Engineer: How does a nanobody grip a patch of beta strands where aromatic and aliphatic side chains lie among acids and bases? It has to cover the greasy parts without stranding the charges. The target is the double-stranded RNA-binding domain of Arabidopsis thaliana Ribonuclease 3-like protein 2.

Target sequence: EPIVTLDDLQKQPQPVSMLFKLCHKHKKRIDIKNWKDGNVSIAVIYLDDELLASGRAENKDIARLIAAKEALRKLSE

Starting nanobody: QLQLVESGGGLVQAGGSMRLSCAASRNIRDLEVGWHRQAPGKQRELVAKILLHLPSYADSVKGRFTISRDNTKNTVYLQMNSLKVEDTAVYYCAARDMRTGEEYWGQGTQVTVSS

The predicted pose of the binder on its target:
Amino acid sequence: EPIVTLDDLQKQPQPVSMLFKLCHKHKKRIDIKNWKDGNVSIAVIYLDDELLASGRAENKDIARLIAAKEALRKLSE
Amino acid sequence: QLQLVESGGGLVQAGGSMRLSCAASRNIRDLEVGWHRQAPGKQRELVAKILLHLPSYADSVKGRFTISRDNTKNTVYLQMNSLKVEDTAVYYCAARDMRTGEEYWGQGTQVTVSS
């Protein structure tokens, strides 16, 4: 059973919050690490200590959003 | 511990092509892996890097170089096309664990572009 359903993807107004809520519900550890590479912010997301998704943007919050959207997509597969 | 071994370097004529390989001693799926280069008398510079399947390139090589990875072979490649004399440098493979910040570096491979 996928952690993220098609319904979940269609109802993602706050992808970071949704990712954490769904992973907690399914008893999965989720962690986001943030790095800077010059003027670019990088967000990386780990699920149970394995790299799941990443996002890059000048704005840190946008980088986290991009990474969270990718993570939700991968968990729906 | 991670060991990185570069190969594929050598001498090539300007306008030519060359592919560098970086073989890793273990699975690198969760790492950011990339290529840096250092020409004589110059600072080492980033050429290209890839995290998951998302590449990033220095402006000087964009459109000419392509980075890719084959996780089943624990190998990252740098395809270099339309080579210029200015691309002459020692090319280093490097990897970074994005969770911890730990970095690993190869020994480098020489690329020489002759006119």

Analyst: Every structure and binding effect here is predicted by computation, and none is measured. Numbering is sequential along each chain, with no antibody scheme, and substitutions are always in the binder.

Engineer: What happens with D30F, E32R and S56D?

Analyst: In CDR1, D30 rests against target L51 and E32 forms a salt bridge with target R56, which S56 in CDR2 grazes. The variant is predicted to weaken binding and has no reliable pose. Reversing the charge opposite that arginine may hurt, but the substitutions are not separated.

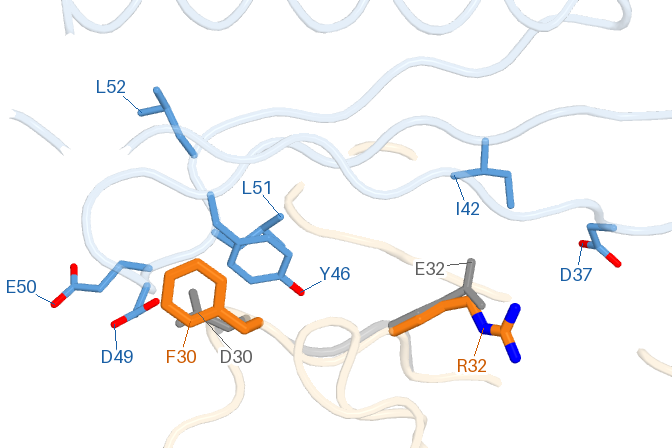
D30F and E32R overlaid on the earlier pose near target D37, E50 and L51, with old side chains gray, new ones orange and target residues blue. Dashes in these pictures mark polar contacts in a single prediction; the discussion ignores those that don't recur across predictions.

Engineer: What about R29F alone?

Analyst: R29 in CDR1 pairs with target E50. The substitution is computed to be unfavorable. Its placement is uncertain, but phenylalanine cannot keep the salt bridge, a likely cost.

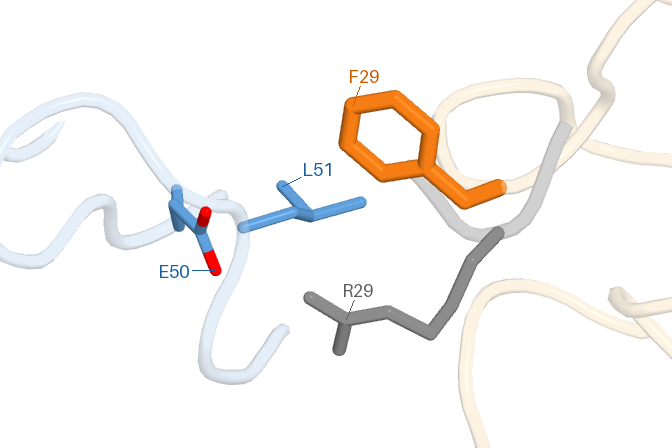
R29F beside target E50 and L51.

Engineer: And D30W with T100I?

Analyst: D30 touches target L51, while T100 in CDR3 brushes target W35. This pair underperforms in silico, with no dependable pose. Tryptophan may suit position 30 poorly, though T100I could also be responsible.

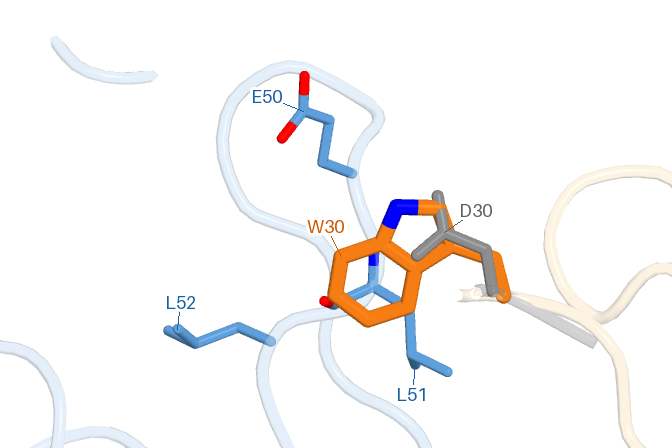
D30W overlaid on the earlier pose near target E50, L51 and L52.

Engineer: How do K49Y and R99S fare?

Analyst: K49 in CDR2 forms a salt bridge with target D37. R99 in CDR3 lies against target Y46, makes a backbone hydrogen bond with it and bonds to the backbone of target D49. The variant is less likely to bind, by the model. No clear pose emerges, but removing positive charges near target acids plausibly hurts.

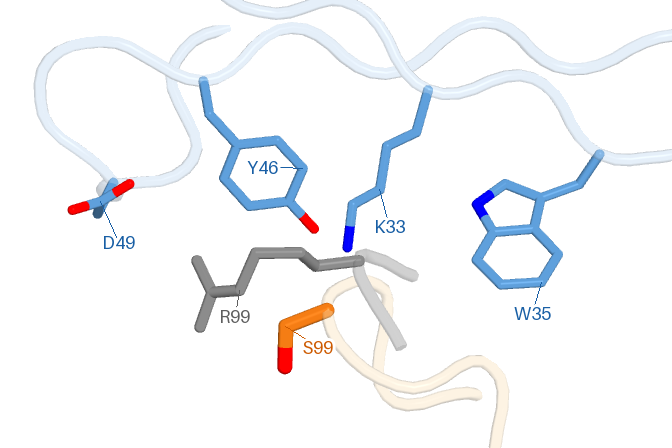
R99S near target W35, Y46 and D49.

Engineer: Suppose K49W comes with L52Y?

Analyst: K49 pairs with target D37, and binder L52 in CDR2 nestles against target L51 and A53. The combination is expected to reduce affinity. Its contacts are unresolved; either the lost charge or the added bulk could explain it.

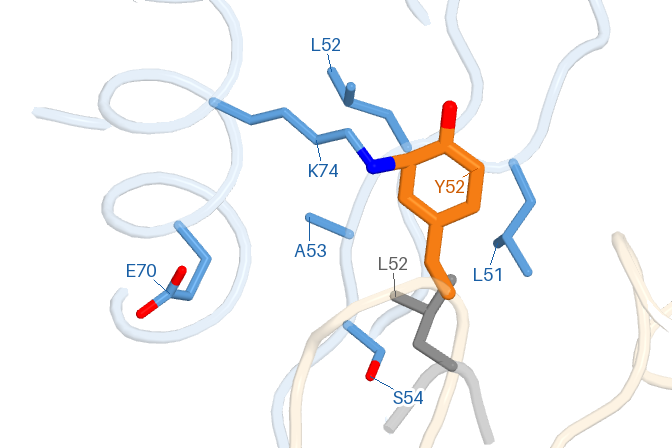
L52Y near target L51, A53 and S54.

Engineer: What do D30G, L52F and T100I do?

Analyst: Binder D30 and L52 both meet target L51, and T100 skims target W35. The variant underperforms in silico and lacks a trustworthy pose. Glycine may loosen CDR1, or phenylalanine may fit less well than leucine. The starting nanobody remains the working design.

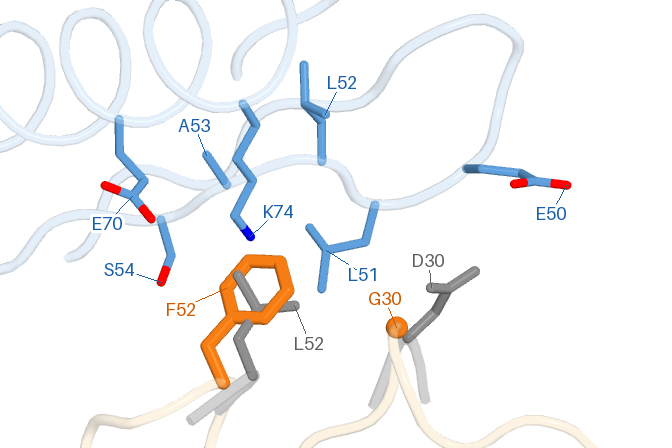
L52F and D30G near target E50, L51 and A53.

Engineer: And D30N by itself?

Analyst: D30 sits against target L51, near the target's acidic D49 and E50. The substitution is predicted to strengthen binding and joins the working design. N30 contacts target E50 and L51, bonds to the latter's backbone and makes a backbone hydrogen bond with target Y46. Binder R99 gains a salt bridge with target D49. Elsewhere, binder E32 loses its bridge to target R56, K49 escapes that arginine's like charge, and M98 leaves target I42. The neutral amide probably relieves repulsion while supplying a hydrogen bond donor.

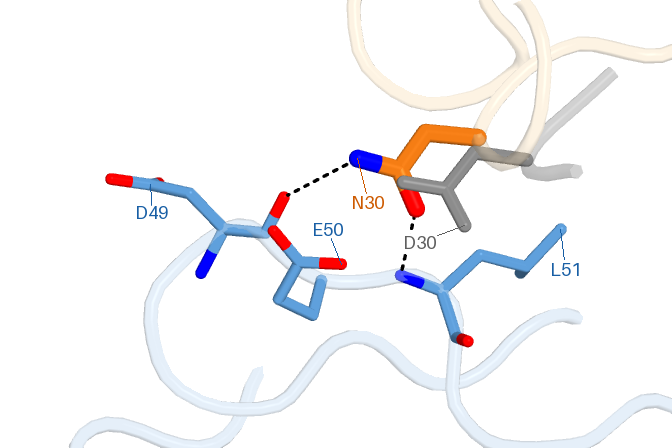
D30N beside target D49, E50 and L51.

Engineer: What if that position then takes N30V?

Analyst: N30 has those hydrogen bonds with target Y46 and L51. Valine is computed to be strongly unfavorable, leaving no credible pose, so asparagine stays. The two are similar in size, which suggests that removing the charge is insufficient and the amide itself matters.

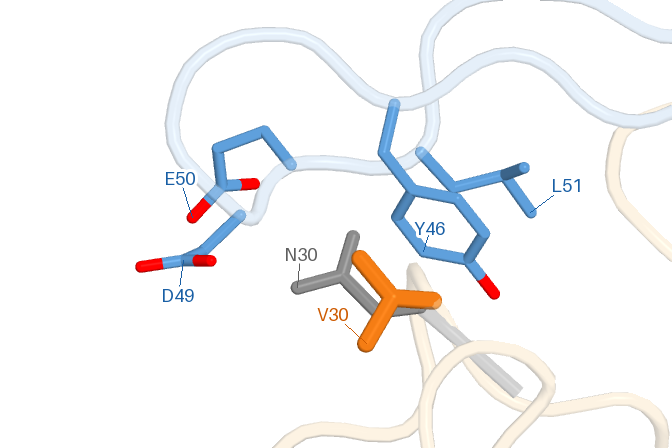
N30V overlaid on the earlier pose near target Y46, E50 and L51.

Engineer: How about M98D and R99Y in CDR3?

Analyst: M98 covers target W35 and V44, with a backbone hydrogen bond to the tryptophan. R99 engages target Y46 and D49. The variant is far less likely to bind, by the model, and cannot be placed reliably. An acid on a hydrophobic patch and a lost salt bridge are both plausible causes.

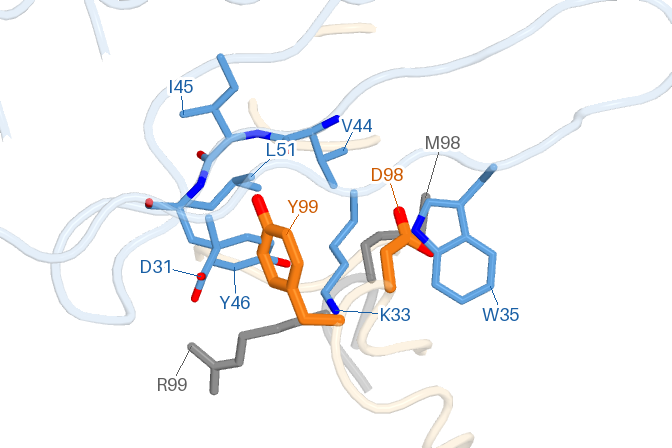
R99Y and M98D overlaid on the earlier pose near target W35, V44 and Y46.

Engineer: What comes of H53Q with D97N?

Analyst: H53 in CDR2 just reaches target E70, and D97 in CDR3 grazes target W35 and Y46. Together they are expected to enhance affinity, and both are kept. Q53 has no lasting contact and N97 remains peripheral, but binder L54 now meets target R56, and M98 gains a backbone hydrogen bond with target Y46. The benefit may come indirectly through loop shape, with neither substitution isolated.

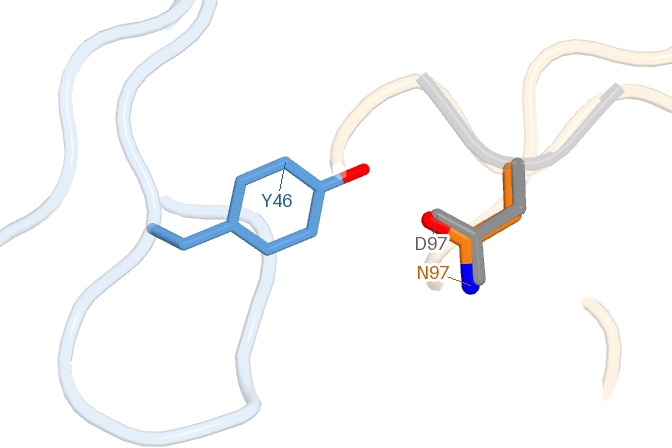
D97N near target Y46.

Engineer: And M98H with E102D?

Analyst: M98 spans target W35, V44 and Y46, while E102 in CDR3 has no stable partner. This variant underperforms the working design in silico. H98 keeps only its packing against target W35, and D102 stays unengaged. Binder L51 shifts from target S54 to W35 and V44, binder L52 reaches target S54, and binder R96 leaves target W35. Losing the backbone hydrogen bonds at position 98 may be the cost in this combination.

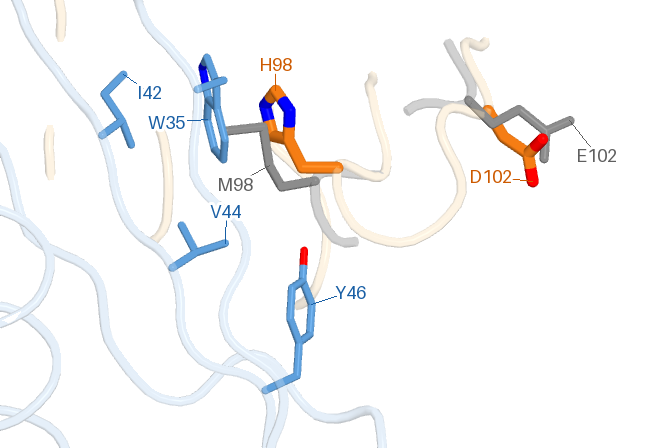
M98H and E102D with target W35, V44 and Y46.

Engineer: What about K49F and N97T?

Analyst: K49 still pairs with target D37, and N97 lightly touches target W35 and Y46. The pair is predicted to weaken binding sharply, with no settled pose. Every aromatic replacement of K49 belongs to a losing variant, hinting that its charge matters, although each comes with another substitution.

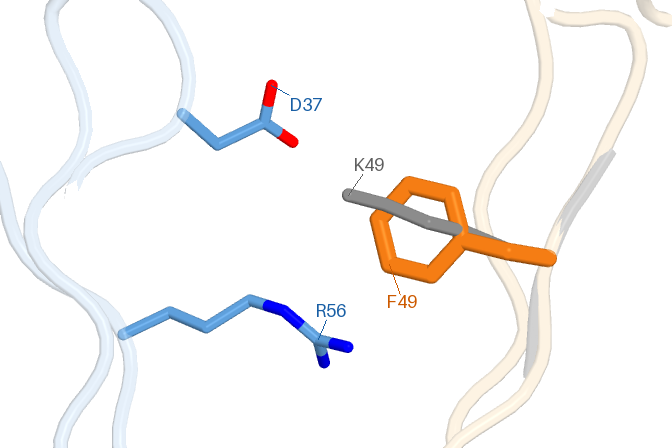
K49F overlaid on the earlier pose near target D37 and R56.

Engineer: How does R29W with L51S compare?

Analyst: R29 bridges to target E50, and binder L51 in CDR2 leans on target S54. A large reduction in affinity is expected. The geometry is unresolved, but giving up a charge pair, a hydrophobic side chain or both could account for it.

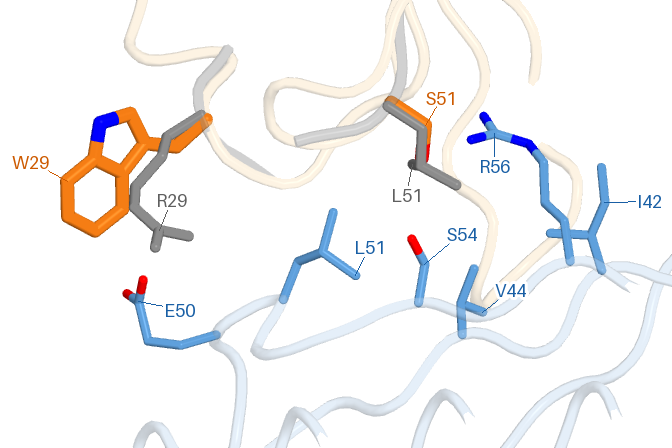
R29W and L51S overlaid on the earlier pose near target E50, L51 and S54.

Engineer: And L52I with G101Y?

Analyst: Binder L52 lies against target L51 and A53, while G101 in CDR3 skims target W35. The variant underperforms by a wide margin in silico and yields no convincing pose. Isoleucine branches closer to the backbone and may fit poorly, or the loop may need glycine's flexibility.

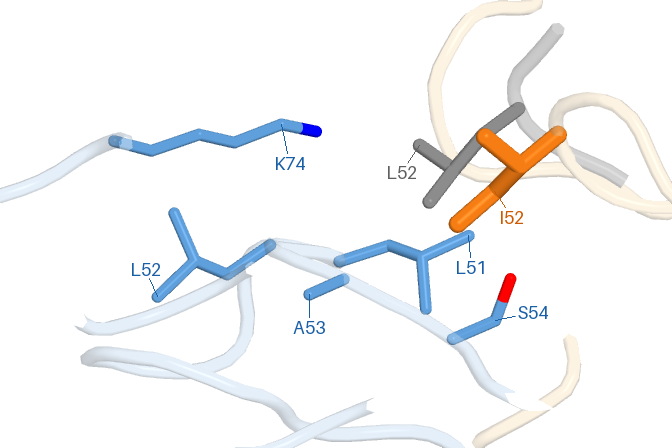
L52I near target L51, A53 and S54.

Engineer: What happens with P55I, S56T and M98H?

Analyst: P55 and S56 in CDR2 have no persistent contacts, while M98 covers target W35, V44 and Y46. The combination is computed to be favorable and becomes the working design. I55 makes a backbone hydrogen bond with target R56, T56 also bonds to that arginine, and binder Q53 bonds to target S54. H98 touches target W35 and this time retains the backbone bond with Y46. Binder L51 again moves from target S54 to W35 and V44, as binder R96 leaves the tryptophan.

Replacing proline frees a backbone NH and may let CDR2 align with the target strand. Since M98H also appears in a losing variant, histidine itself cannot be credited.

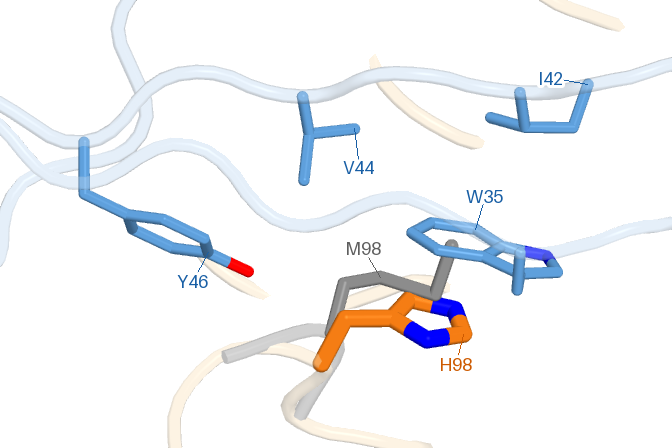
M98H near target W35, V44 and Y46.

Engineer: What about I28S and L51I?

Analyst: I28 in CDR1 has no regular partner, and binder L51 now touches target W35 and V44. The variant is more likely to bind, by the model, so both substitutions carry forward. S28 remains unengaged, I51 settles against target L51, and binder N30 gains a hydrogen bond to the backbone of target D49. A better fit around target L51 is plausible, though either substitution could produce it.

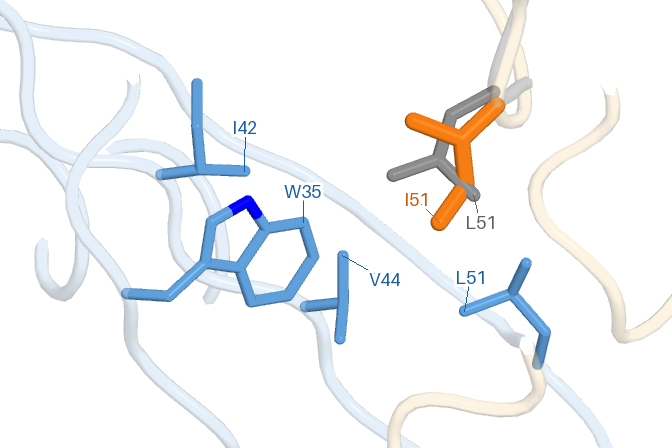
L51I among target W35, V44 and L51.

Engineer: And I51P with H98Q?

Analyst: I51 contacts target L51, and H98 engages target W35 and Y46. This pair is predicted to weaken binding greatly. No firm pose results; proline may distort CDR2, or glutamine may cover the tryptophan less well than methionine or histidine.

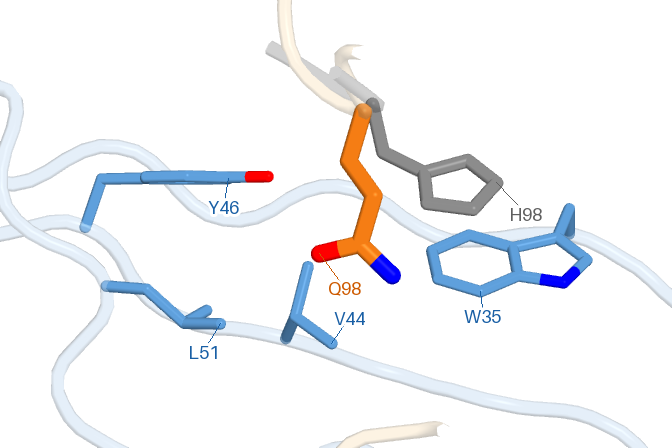
H98Q overlaid on the earlier pose near target W35, V44 and Y46.

Engineer: How do T56W and R99H fare?

Analyst: T56 by now only brushes target D37 and R56, while R99 holds target Y46 and forms a salt bridge with D49. The variant is expected to reduce affinity and is set aside. W56 finds no steady contact. H99 keeps the interactions with target Y46 and hydrogen bonds to target D31 and D49, but the salt bridge is gone. Binder E32 approaches the like-charged target D37, and N30 loses its bond to target D49. The new hydrogen bonds probably fail to offset poorer charge pairing.

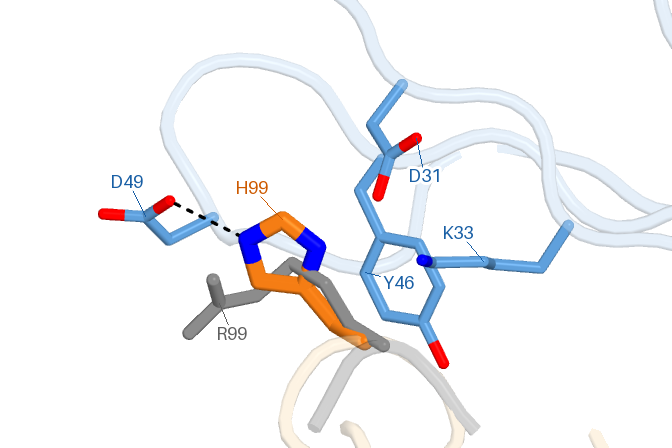
R99H near target D31, Y46 and D49.

Engineer: Which design comes out best overall?

Analyst: The one carrying I28S, D30N, L51I, H53Q, P55I, S56T, D97N and M98H. It far outperforms the start in silico, with a confidently predicted interface.

Final sequence: QLQLVESGGGLVQAGGSMRLSCAASRNSRNLEVGWHRQAPGKQRELVAKIILQLITYADSVKGRFTISRDNTKNTVYLQMNSLKVEDTAVYYCAARNHRTGEEYWGQGTQVTVSS

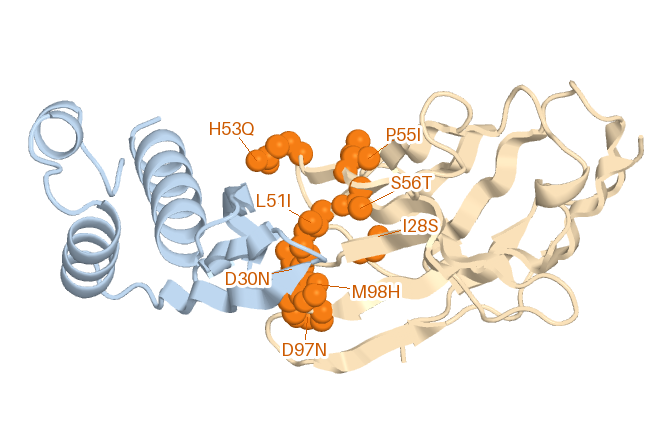
The final complex, with the target pale blue, the binder pale orange and side chains that differ from the start as orange spheres.

Engineer: So what does this target want from a binder?

Analyst: The predictions favor hydrogen bonds along its strands, flanked by aliphatic packing and positive charges facing its acids. The clearest preference is asparagine at binder position 30, bonding to target D49, E50 and L51. In CDR2, aliphatic I51, L52 and L54 together cover target I42, L51, A53, S54 and R56, while polar Q53 bonds to target S54 and I55 makes a backbone bond with target R56. Binder position 98 accommodates methionine or histidine against target W35. Binder K49 and R99 pair with target D37 and D49, and R99 also holds target Y46.

The predictions disfavor aspartate or valine at binder position 30, and R29F in the starting design. More tentatively, because those substitutions come in groups, they argue against removing the charges at 49 and 99, putting an acid at 98, using serine or proline at 51, or placing aromatics at 30 and 52.